The target, a thioesterase family protein from Terriglobia, had this sequence: MTNHLVGTKGETQMLVTSEVAIDFLGGEDARVFGTPYLIGHLEMTARNSVKPLLGEGQDTVGTHVDVRHLAATPMGMSVTLRSEVVRVEDRRITFRVEAYDEKEQIAEGTHDRFIIDIARFTARVRAKLLN

The starting design was a 94-residue minibinder: MLSDEEIRAVFSRMVALVRREYGFSYVVVFFFARIPGRPPRLLVFAARGEDAPRVLLGDAPREVVEVDDPDITPEEVEELLREALREILRRLAR

This is the structural model for those sequences.
Amino acid sequence: MTNHLVGTKGETQMLVTSEVAIDFLGGEDARVFGTPYLIGHLEMTARNSVKPLLGEGQDTVGTHVDVRHLAATPMGMSVTLRSEVVRVEDRRITFRVEAYDEKEQIAEGTHDRFIIDIARFTARVRAKLLN
Amino acid sequence: MLSDEEIRAVFSRMVALVRREYGFSYVVVFFFARIPGRPPRLLVFAARGEDAPRVLLGDAPREVVEVDDPDITPEEVEELLREALREILRRLAR
Repeated sequence: MTNHLVGTKGETQMLVTSEVAIDFLGGEDARVFGTPYLIGHLEMTARNSVKPLLGEGQDTVGTHVDVRHLAATPMGMSVTLRSEVVRVEDRRITFRVEAYDEKEQIAEGTHDRFIIDIARFTARVRAKLLN
Repeated sequence: MLSDEEIRAVFSRMVALVRREYGFSYVVVFFFARIPGRPPRLLVFAARGEDAPRVLLGDAPREVVEVDDPDITPEEVEELLREALREILRRLAR
């Protein structure tokens, strides 16, 4: 597990459906892609791009999100979400992320994920419940 | 080997198909990874609309579409994605 991850890209396309649209103005015609879902799908895009390149029993967990949601996207329009690994420092992976709808760029920023051993991570989390 | 732009075009047609045939009944996600020196890795995820959070939590049904053939065309990839989507939706329909 090394700097060979740098340059790895992920890309997602999806439709803005009612379940990922926030009721911004109380009317169906004004429903737009929700920022929480934008961020969540950017995070999922980044995670999915690197997961196959990790060691057995490893995954990543999110540790930082710095994303600007630049424009609204109406329900029924598609969005494209992109990630690229730009840096790896020990177990921290830094992604550049961006998103577009059919008309313009709608998001930009960075995202950090930390490589974890799933068994050890799970044990630590369970220990918190027991204390 | 397919370019990122060719994959995007296929995904755009697939999203249009989802809207036309299913409306908002499902949240469907088309994903690809570009790993330097490797063929692209494609995934399809879906959930019923009322179960949309499962897509974000990684608990949604998925299919991996392997693109090993260096001469594969965008049309062939589209057919593979249509098959993957049908399989996922069959499982969701129960």

The binder's first strand paired with a target strand, hydrogen bonding to the backbone of Lys9, Glu11 and Gln13. Its first helix and the following loop covered target Gln13 to Ser18, Met75 and Gly76, while other side chains met the target's helical surface from Tyr37 to Leu53. All structures were predicted, and every outcome was computed from their interfaces rather than measured.

The first variant, V15M/F32N, changed binder Val15, which lay against target Gln13, Met14 and Leu15, and binder Phe32, which rested on target Glu11. It came out far behind the starting design in the prediction. Met15 kept the same neighbours, and Asn32 kept the backbone hydrogen bond but lost the packing on Glu11. Either that loss or crowding by the longer methionine may have been responsible.

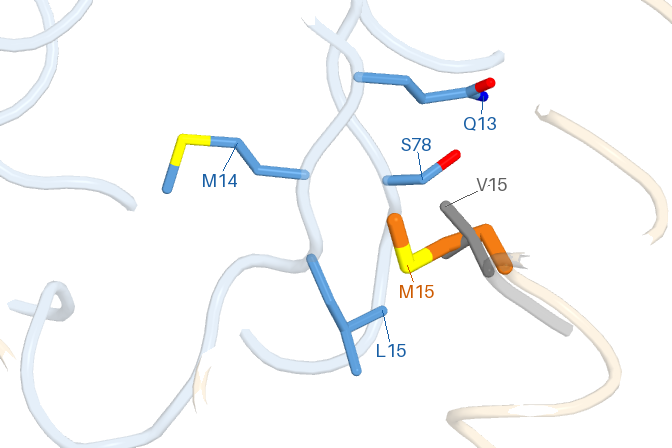
V15M is shown with the old side chain in gray, the new one in orange, and target Gln13, Met14, Leu15 and Ser78 in blue. In every panel, a dashed line is a polar contact in that particular model; the text goes by what most predictions agree on, which may be fewer bonds.

A33Y/G49A enlarged binder Ala33, which touched target Ser49, and binder Gly49, which grazed target Glu19. Computed binding was essentially unchanged, and the starting design was retained. Tyr33 reached target Pro52 as binder Arg41 lost it, so one contact may simply have replaced another.

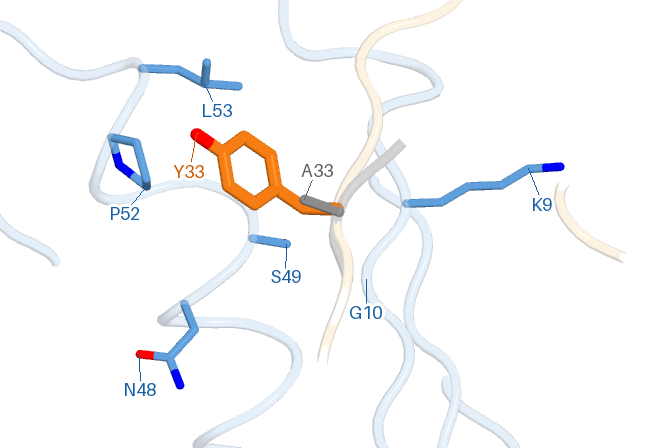
A33Y is shown with target Asn48, Ser49, Pro52 and Leu53.

G49D alone replaced the same loop glycine beside target Glu19. Computed binding went up, and this became the best design so far. Asp49 hydrogen bonded to target Thr17 and the backbone of Glu19, and also packed against Glu19. A carboxylate suits the exposed backbone amides at the start of a helix, which probably outweighed the nearby like charge.

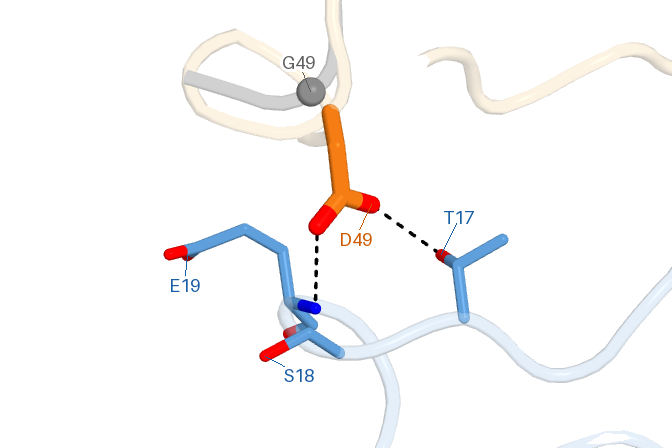
G49D is shown with target Thr17, Ser18 and Glu19.

On that background, F24L/L80R changed binder Phe24, which covered target Leu15, Thr17, Met75 and Gly76, and binder Leu80, which had no lasting target contact. The pair was predicted to be advantageous and was carried forward. Leu24 touched the same residues, and Arg80 stayed off the interface. Leucine may have fitted the patch better, but the contacts did not explain the gain.

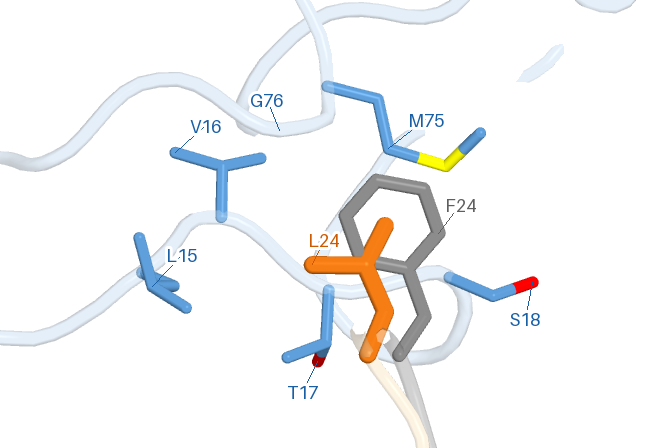
F24L is shown with target Leu15, Thr17, Met75 and Gly76.

L24G/R38M/R41A removed that leucine together with binder Arg38, which brushed target Leu53, and binder Arg41, which lay on target Pro52. Computed binding fell sharply from the best design so far. Gly24 only grazed target Thr17, and the other new residues made no stable contact. Lost nonpolar packing and a more flexible loop were plausible causes.

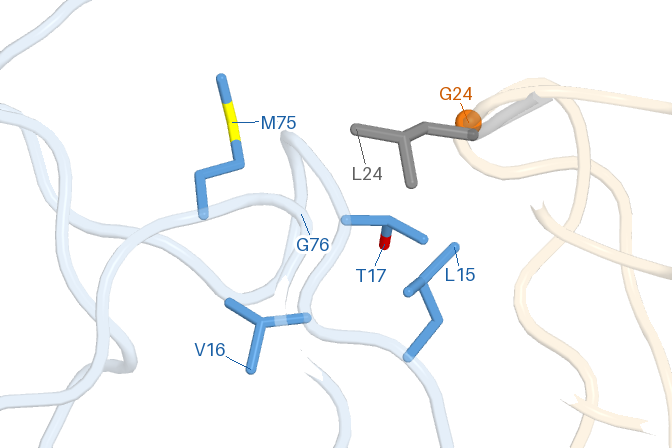
L24G is shown with target Leu15, Thr17, Met75 and Gly76.

V28Y/R38L altered two marginal binder residues, Val28 near target Gln13 to Leu15 and Arg38 near target Leu53. The variant came out behind in the prediction. Neither new side chain added packing, while binder Ser12 and Val15 lost contacts with target Gln13, and binder Val29 with target Met14. The bulky tyrosine may have displaced its neighbours.

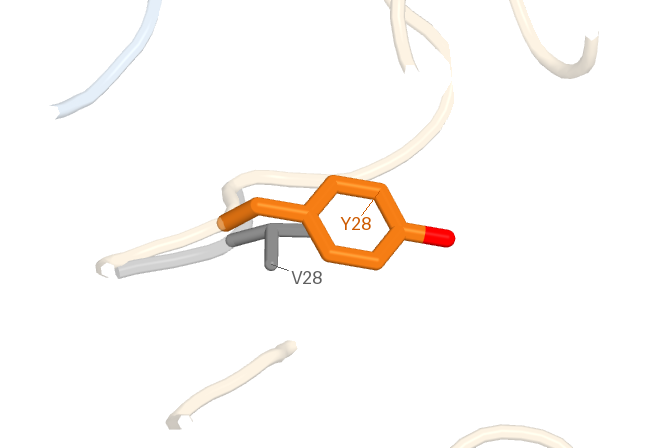
V28Y is shown with no target residue close enough to be drawn.

V15W/F31I changed binder Val15, on target Gln13 and Leu15, and binder Phe31, which sat among target Gly10, Thr45, Asn48 and Ser49. It was predicted to be severely damaging. The binder could not be placed reliably on the target, so no new contacts could be read. Tryptophan may have been too large, or isoleucine too short to span the target's strand and helix.

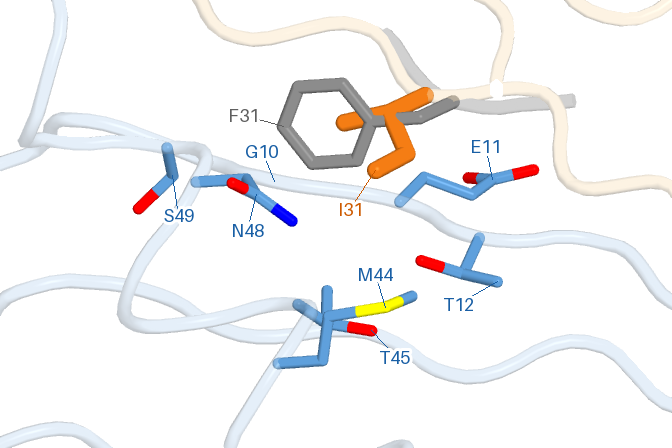
F31I is shown with target Gly10, Thr45, Asn48 and Ser49.

In S12H/L24A, the binder residues replaced were Ser12, which shared a backbone hydrogen bond with target Gln13, and Leu24, on the patch around target Leu15 and Met75. Computed binding went down steeply. His12 scarcely reached Gln13, binder Arg8 also lost its hydrogen bond there, and Ala24 left the patch. Losses at either place could have contributed.

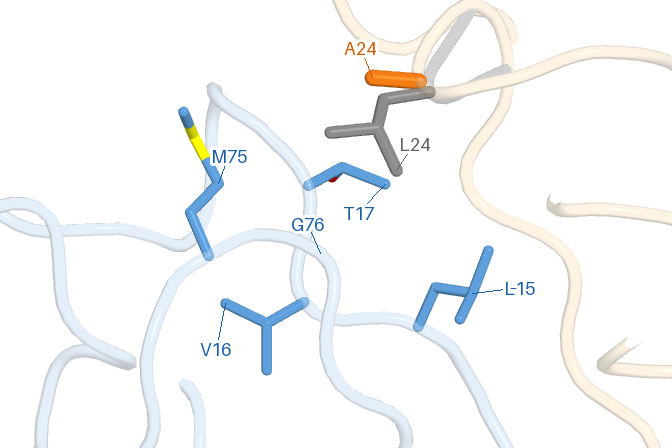
L24A is shown with target Leu15, Thr17, Met75 and Gly76.

R8K/D49N/E50A changed three charged binder residues. Arg8 formed a salt bridge with target Glu11 and a backbone hydrogen bond with Gln13, Asp49 bonded to target Thr17 and the backbone of Ser18 and Glu19, and Glu50 skimmed target Glu19. The variant came out far behind in the prediction. Lys8 kept the salt bridge but not the Gln13 bond, and Asn49 bonded to Thr17 and Ser18 but not the Glu19 backbone. Removing acids near Glu19 apparently could not offset these losses.

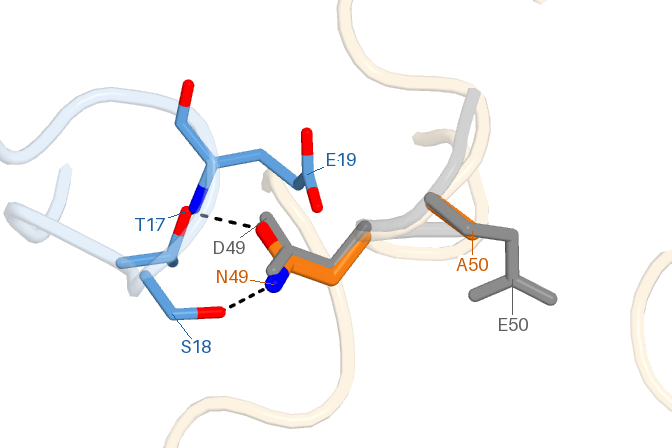
D49N and E50A are shown with target Thr17, Ser18 and Glu19.

R62Y replaced binder Arg62, in the third strand, which lightly touched target Asn48. It was predicted to be tolerated but was not adopted. Tyr62 made no persistent contact, suggesting that this position contributed little.

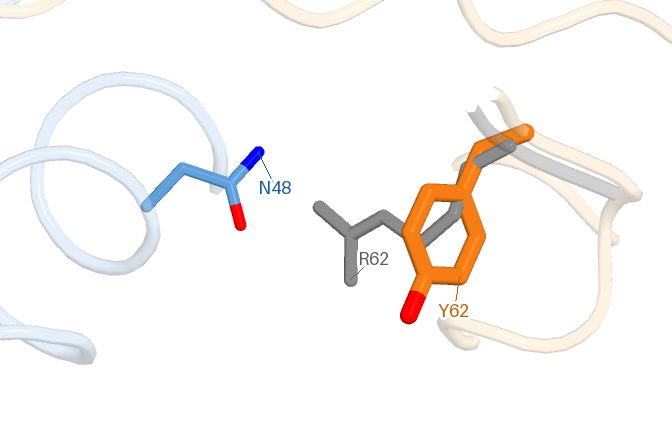
R62Y is shown with target Asn48.

R8F/V28T/D49Q changed the binder's Arg8, paired with target Glu11, its Val28, near target Gln13 to Leu15, and its Asp49, bonded to target Thr17 through Glu19. Computed binding dropped by a wide margin. Phe8 lay against target Gln13 and Thr80 but lacked the salt bridge, Thr28 remained peripheral, and Gln49 lost the bond to the target's Ser18 backbone. The added packing seemed a poor substitute for the charged groups.

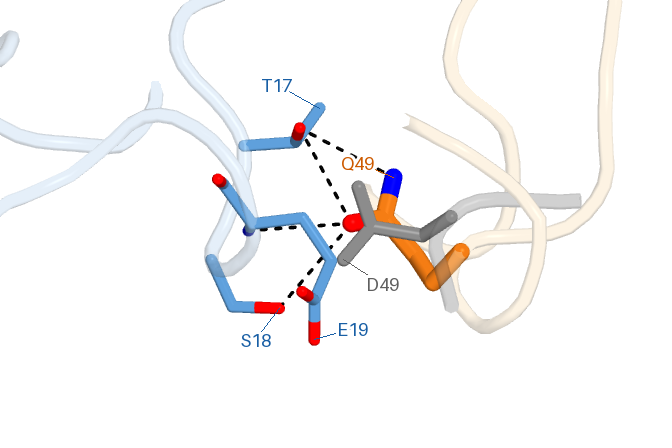
D49Q is shown with target Thr17, Ser18 and Glu19.

F30L/F31W/R62L altered binder Phe30, backbone-paired with target Gln13, binder Phe31, between target Gly10 and the helix, and binder Arg62, near target Asn48. It was predicted to be damaging. Leu30 preserved the pairing and Leu62 made no stable contact. Trp31 exchanged target Gly10 for Glu11 and bonded to the Thr45 backbone, while binder Val15 lost target Gln13. The larger ring may have shifted the fit, although the contacts gave no clear cause.

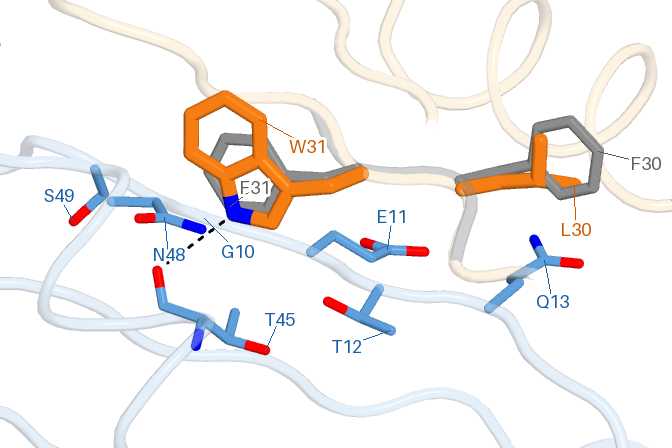
F31W and F30L are shown with target Gly10 to Gln13, Thr45, Asn48 and Ser49.

I35M/L43M/F45Q changed binder Ile35, a loop residue on target Leu53, and two residues of the binder's second strand, Leu43, with no lasting contact, and Phe45, which grazed target Asn48. It came out ahead in the prediction and became the best design so far. Met35 reached target His4 as well as Leu53, Met43 brushed Asn48, and Gln45 lay off the interface. Binder Arg19 traded packing on target Gly76 for a salt bridge with Glu102. Methionine's reach may have helped, but no mutation was tested alone.

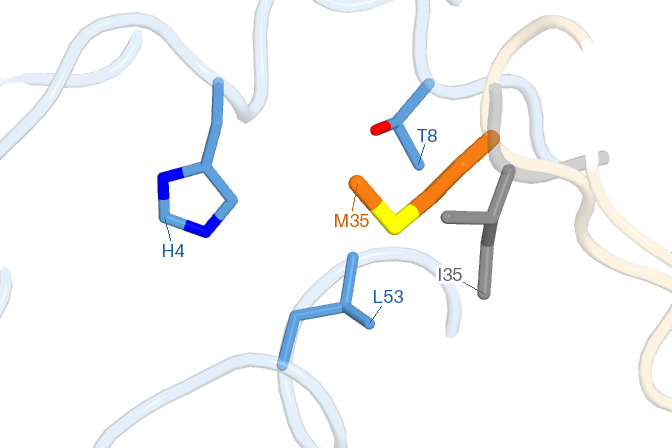
I35M is shown with target His4, Thr8 and Leu53.

L24Y/F30Q/P53K replaced binder Leu24 on the target's Met75 patch, binder Phe30 opposite target Gln13, and binder Pro53 near target Glu19. Computed binding went down sharply. Tyr24 kept target Leu15 and Gly76 but lost Thr17 and Met75, Gln30 kept the backbone pairing, and Lys53 had no stable contact. Tyrosine may have fitted poorly, or the loss of Phe30 may have loosened the binder's own fold.

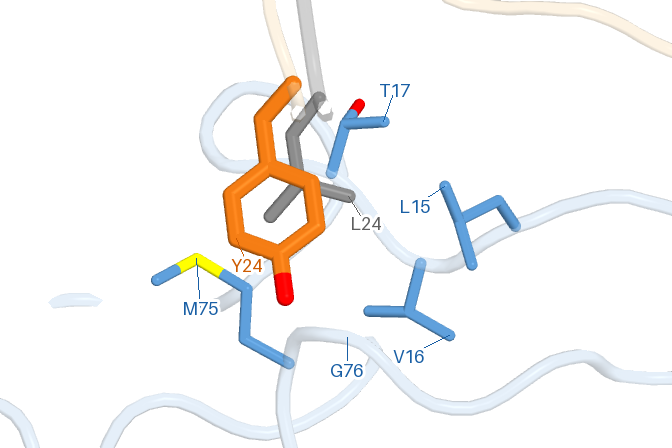
L24Y is shown with target Leu15, Thr17, Met75 and Gly76.

F11G/V29G/R34K changed binder Phe11, on target Gln13, binder Val29, on target Thr12 and Met14, and binder Arg34, backbone-paired with target Lys9. The variant came out behind in the prediction. Lys34 maintained the pairing, but both glycines made only faint contact. Besides removing packing, glycine probably destabilized the helix and strand.

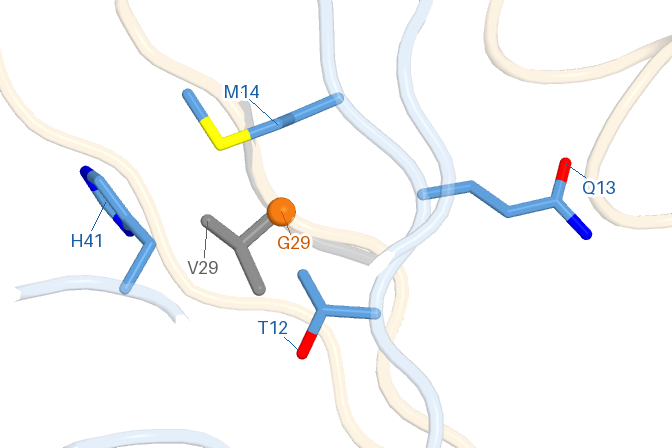
V29G is shown with target Thr12, Gln13, Met14 and His41.

R8A/A52K shortened binder Arg8, the partner of target Glu11, and lengthened binder Ala52, which sat against target Glu19. The pair was predicted to be damaging. Ala8 kept the backbone bond to target Gln13 but lost the salt bridge, and Lys52 hardly touched Glu19. An existing ion pair thus appeared to have been given up without a new one forming.

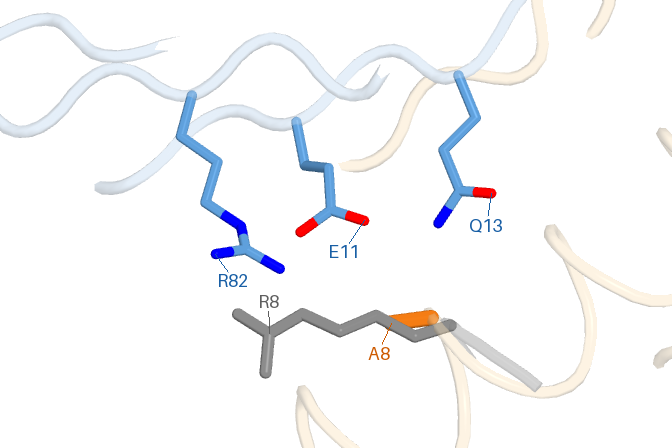
R8A is shown with target Glu11, Gln13 and Arg82.

A33S added a hydroxyl to binder Ala33, next to target Ser49. Computed binding held level, and alanine was retained. Serine made the same contact, presumably because it was similar in size.

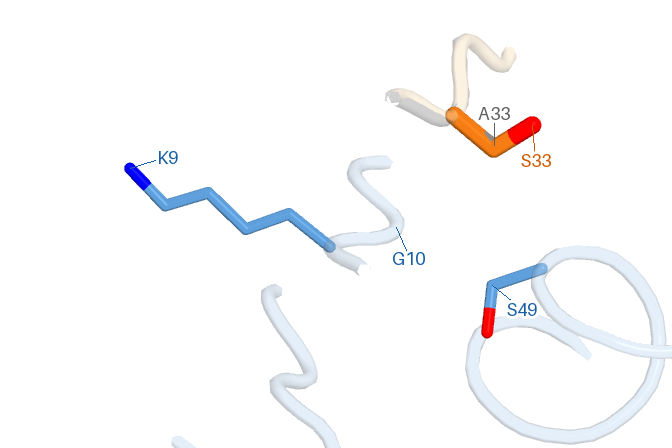
A33S is shown with target Lys9, Gly10 and Ser49.

F30A/M35K/L56Q changed binder Phe30, paired with target Gln13, binder Met35, on target His4 and Leu53, and binder Leu56, on target Tyr37, Gly40 and His41. It came out far behind in the prediction. Ala30 kept the backbone bond and Gln56 kept its neighbours, but Lys35 lost Leu53 and binder Val29 lost target Met14. The combined loss of hydrophobic surface was a likely cause.

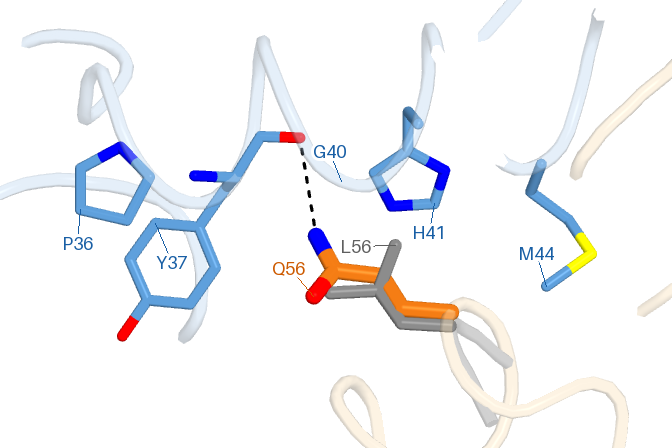
L56Q is shown with target Tyr37, Gly40, His41 and Met44.

A33T/M35R replaced binder Ala33, on target Ser49, and binder Met35, on target His4 and Leu53. It was predicted to be tolerated, with no clear gain, and was not kept. Thr33 hydrogen bonded to the backbone of target Lys9 and Ser49, whereas Arg35 kept only Leu53 and binder Arg19 lost its salt bridge. These changes may have cancelled.

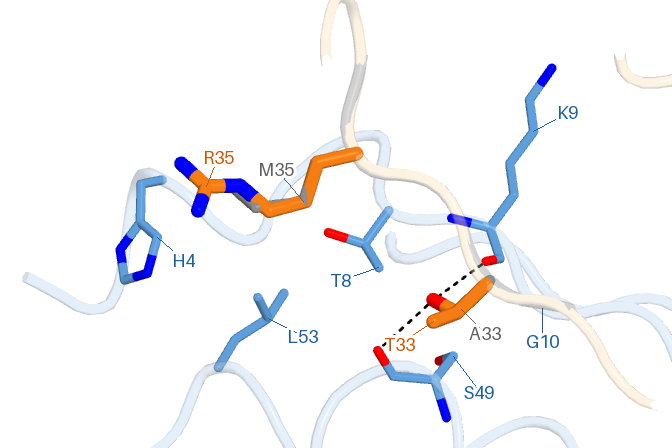
A33T and M35R are shown with target His4, Lys9, Ser49 and Leu53.

The best design overall carried F24L/I35M/L43M/F45Q/G49D/L80R and came out far ahead of the start in the prediction, with a confidently modelled interface: MLSDEEIRAVFSRMVALVRREYGLSYVVVFFFARMPGRPPRLMVQAARDEDAPRVLLGDAPREVVEVDDPDITPEEVEERLREALREILRRLAR

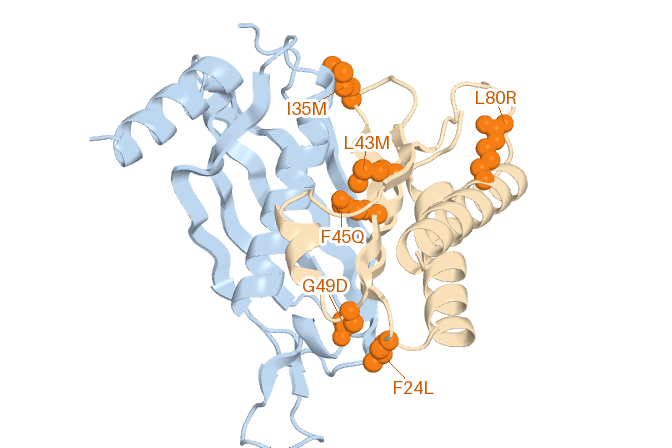
The final complex is shown with the target in pale blue, the binder in pale orange, and side chains that differ from the start as orange spheres.

Taken together, the predictions favored a binder whose positions 30, 32 and 34 paired through the backbone with target Gln13, Glu11 and Lys9. Pairing alone seemed insufficient, since it survived in several variants that fell behind. The preferred strand kept Val29 and phenylalanines at 30 to 32, with Phe31 against the target helix. Around it, the favored binder had Phe11 and a compact Val15 over target Gln13, leucine at 24 on the target's Leu15 and Met75 patch, a long side chain at 35 reaching target Leu53, and leucine at 56 by target Tyr37. Among polar groups, aspartate at binder position 49, bonded to target Thr17 through Glu19, was the only gain isolated by a single mutation, and binder Arg8 and Arg19 supplied salt bridges to target Glu11 and Glu102.

Binder positions 33 and 62 accepted varied side chains. The predictions disfavored variants with larger residues at 15 or 28, glycine, alanine or tyrosine at 24, glycine at 11 and 29, or replacements of Arg8, Asp49 or the first strand's phenylalanines. Because those mutations were all made in combination, their individual costs remained inferences.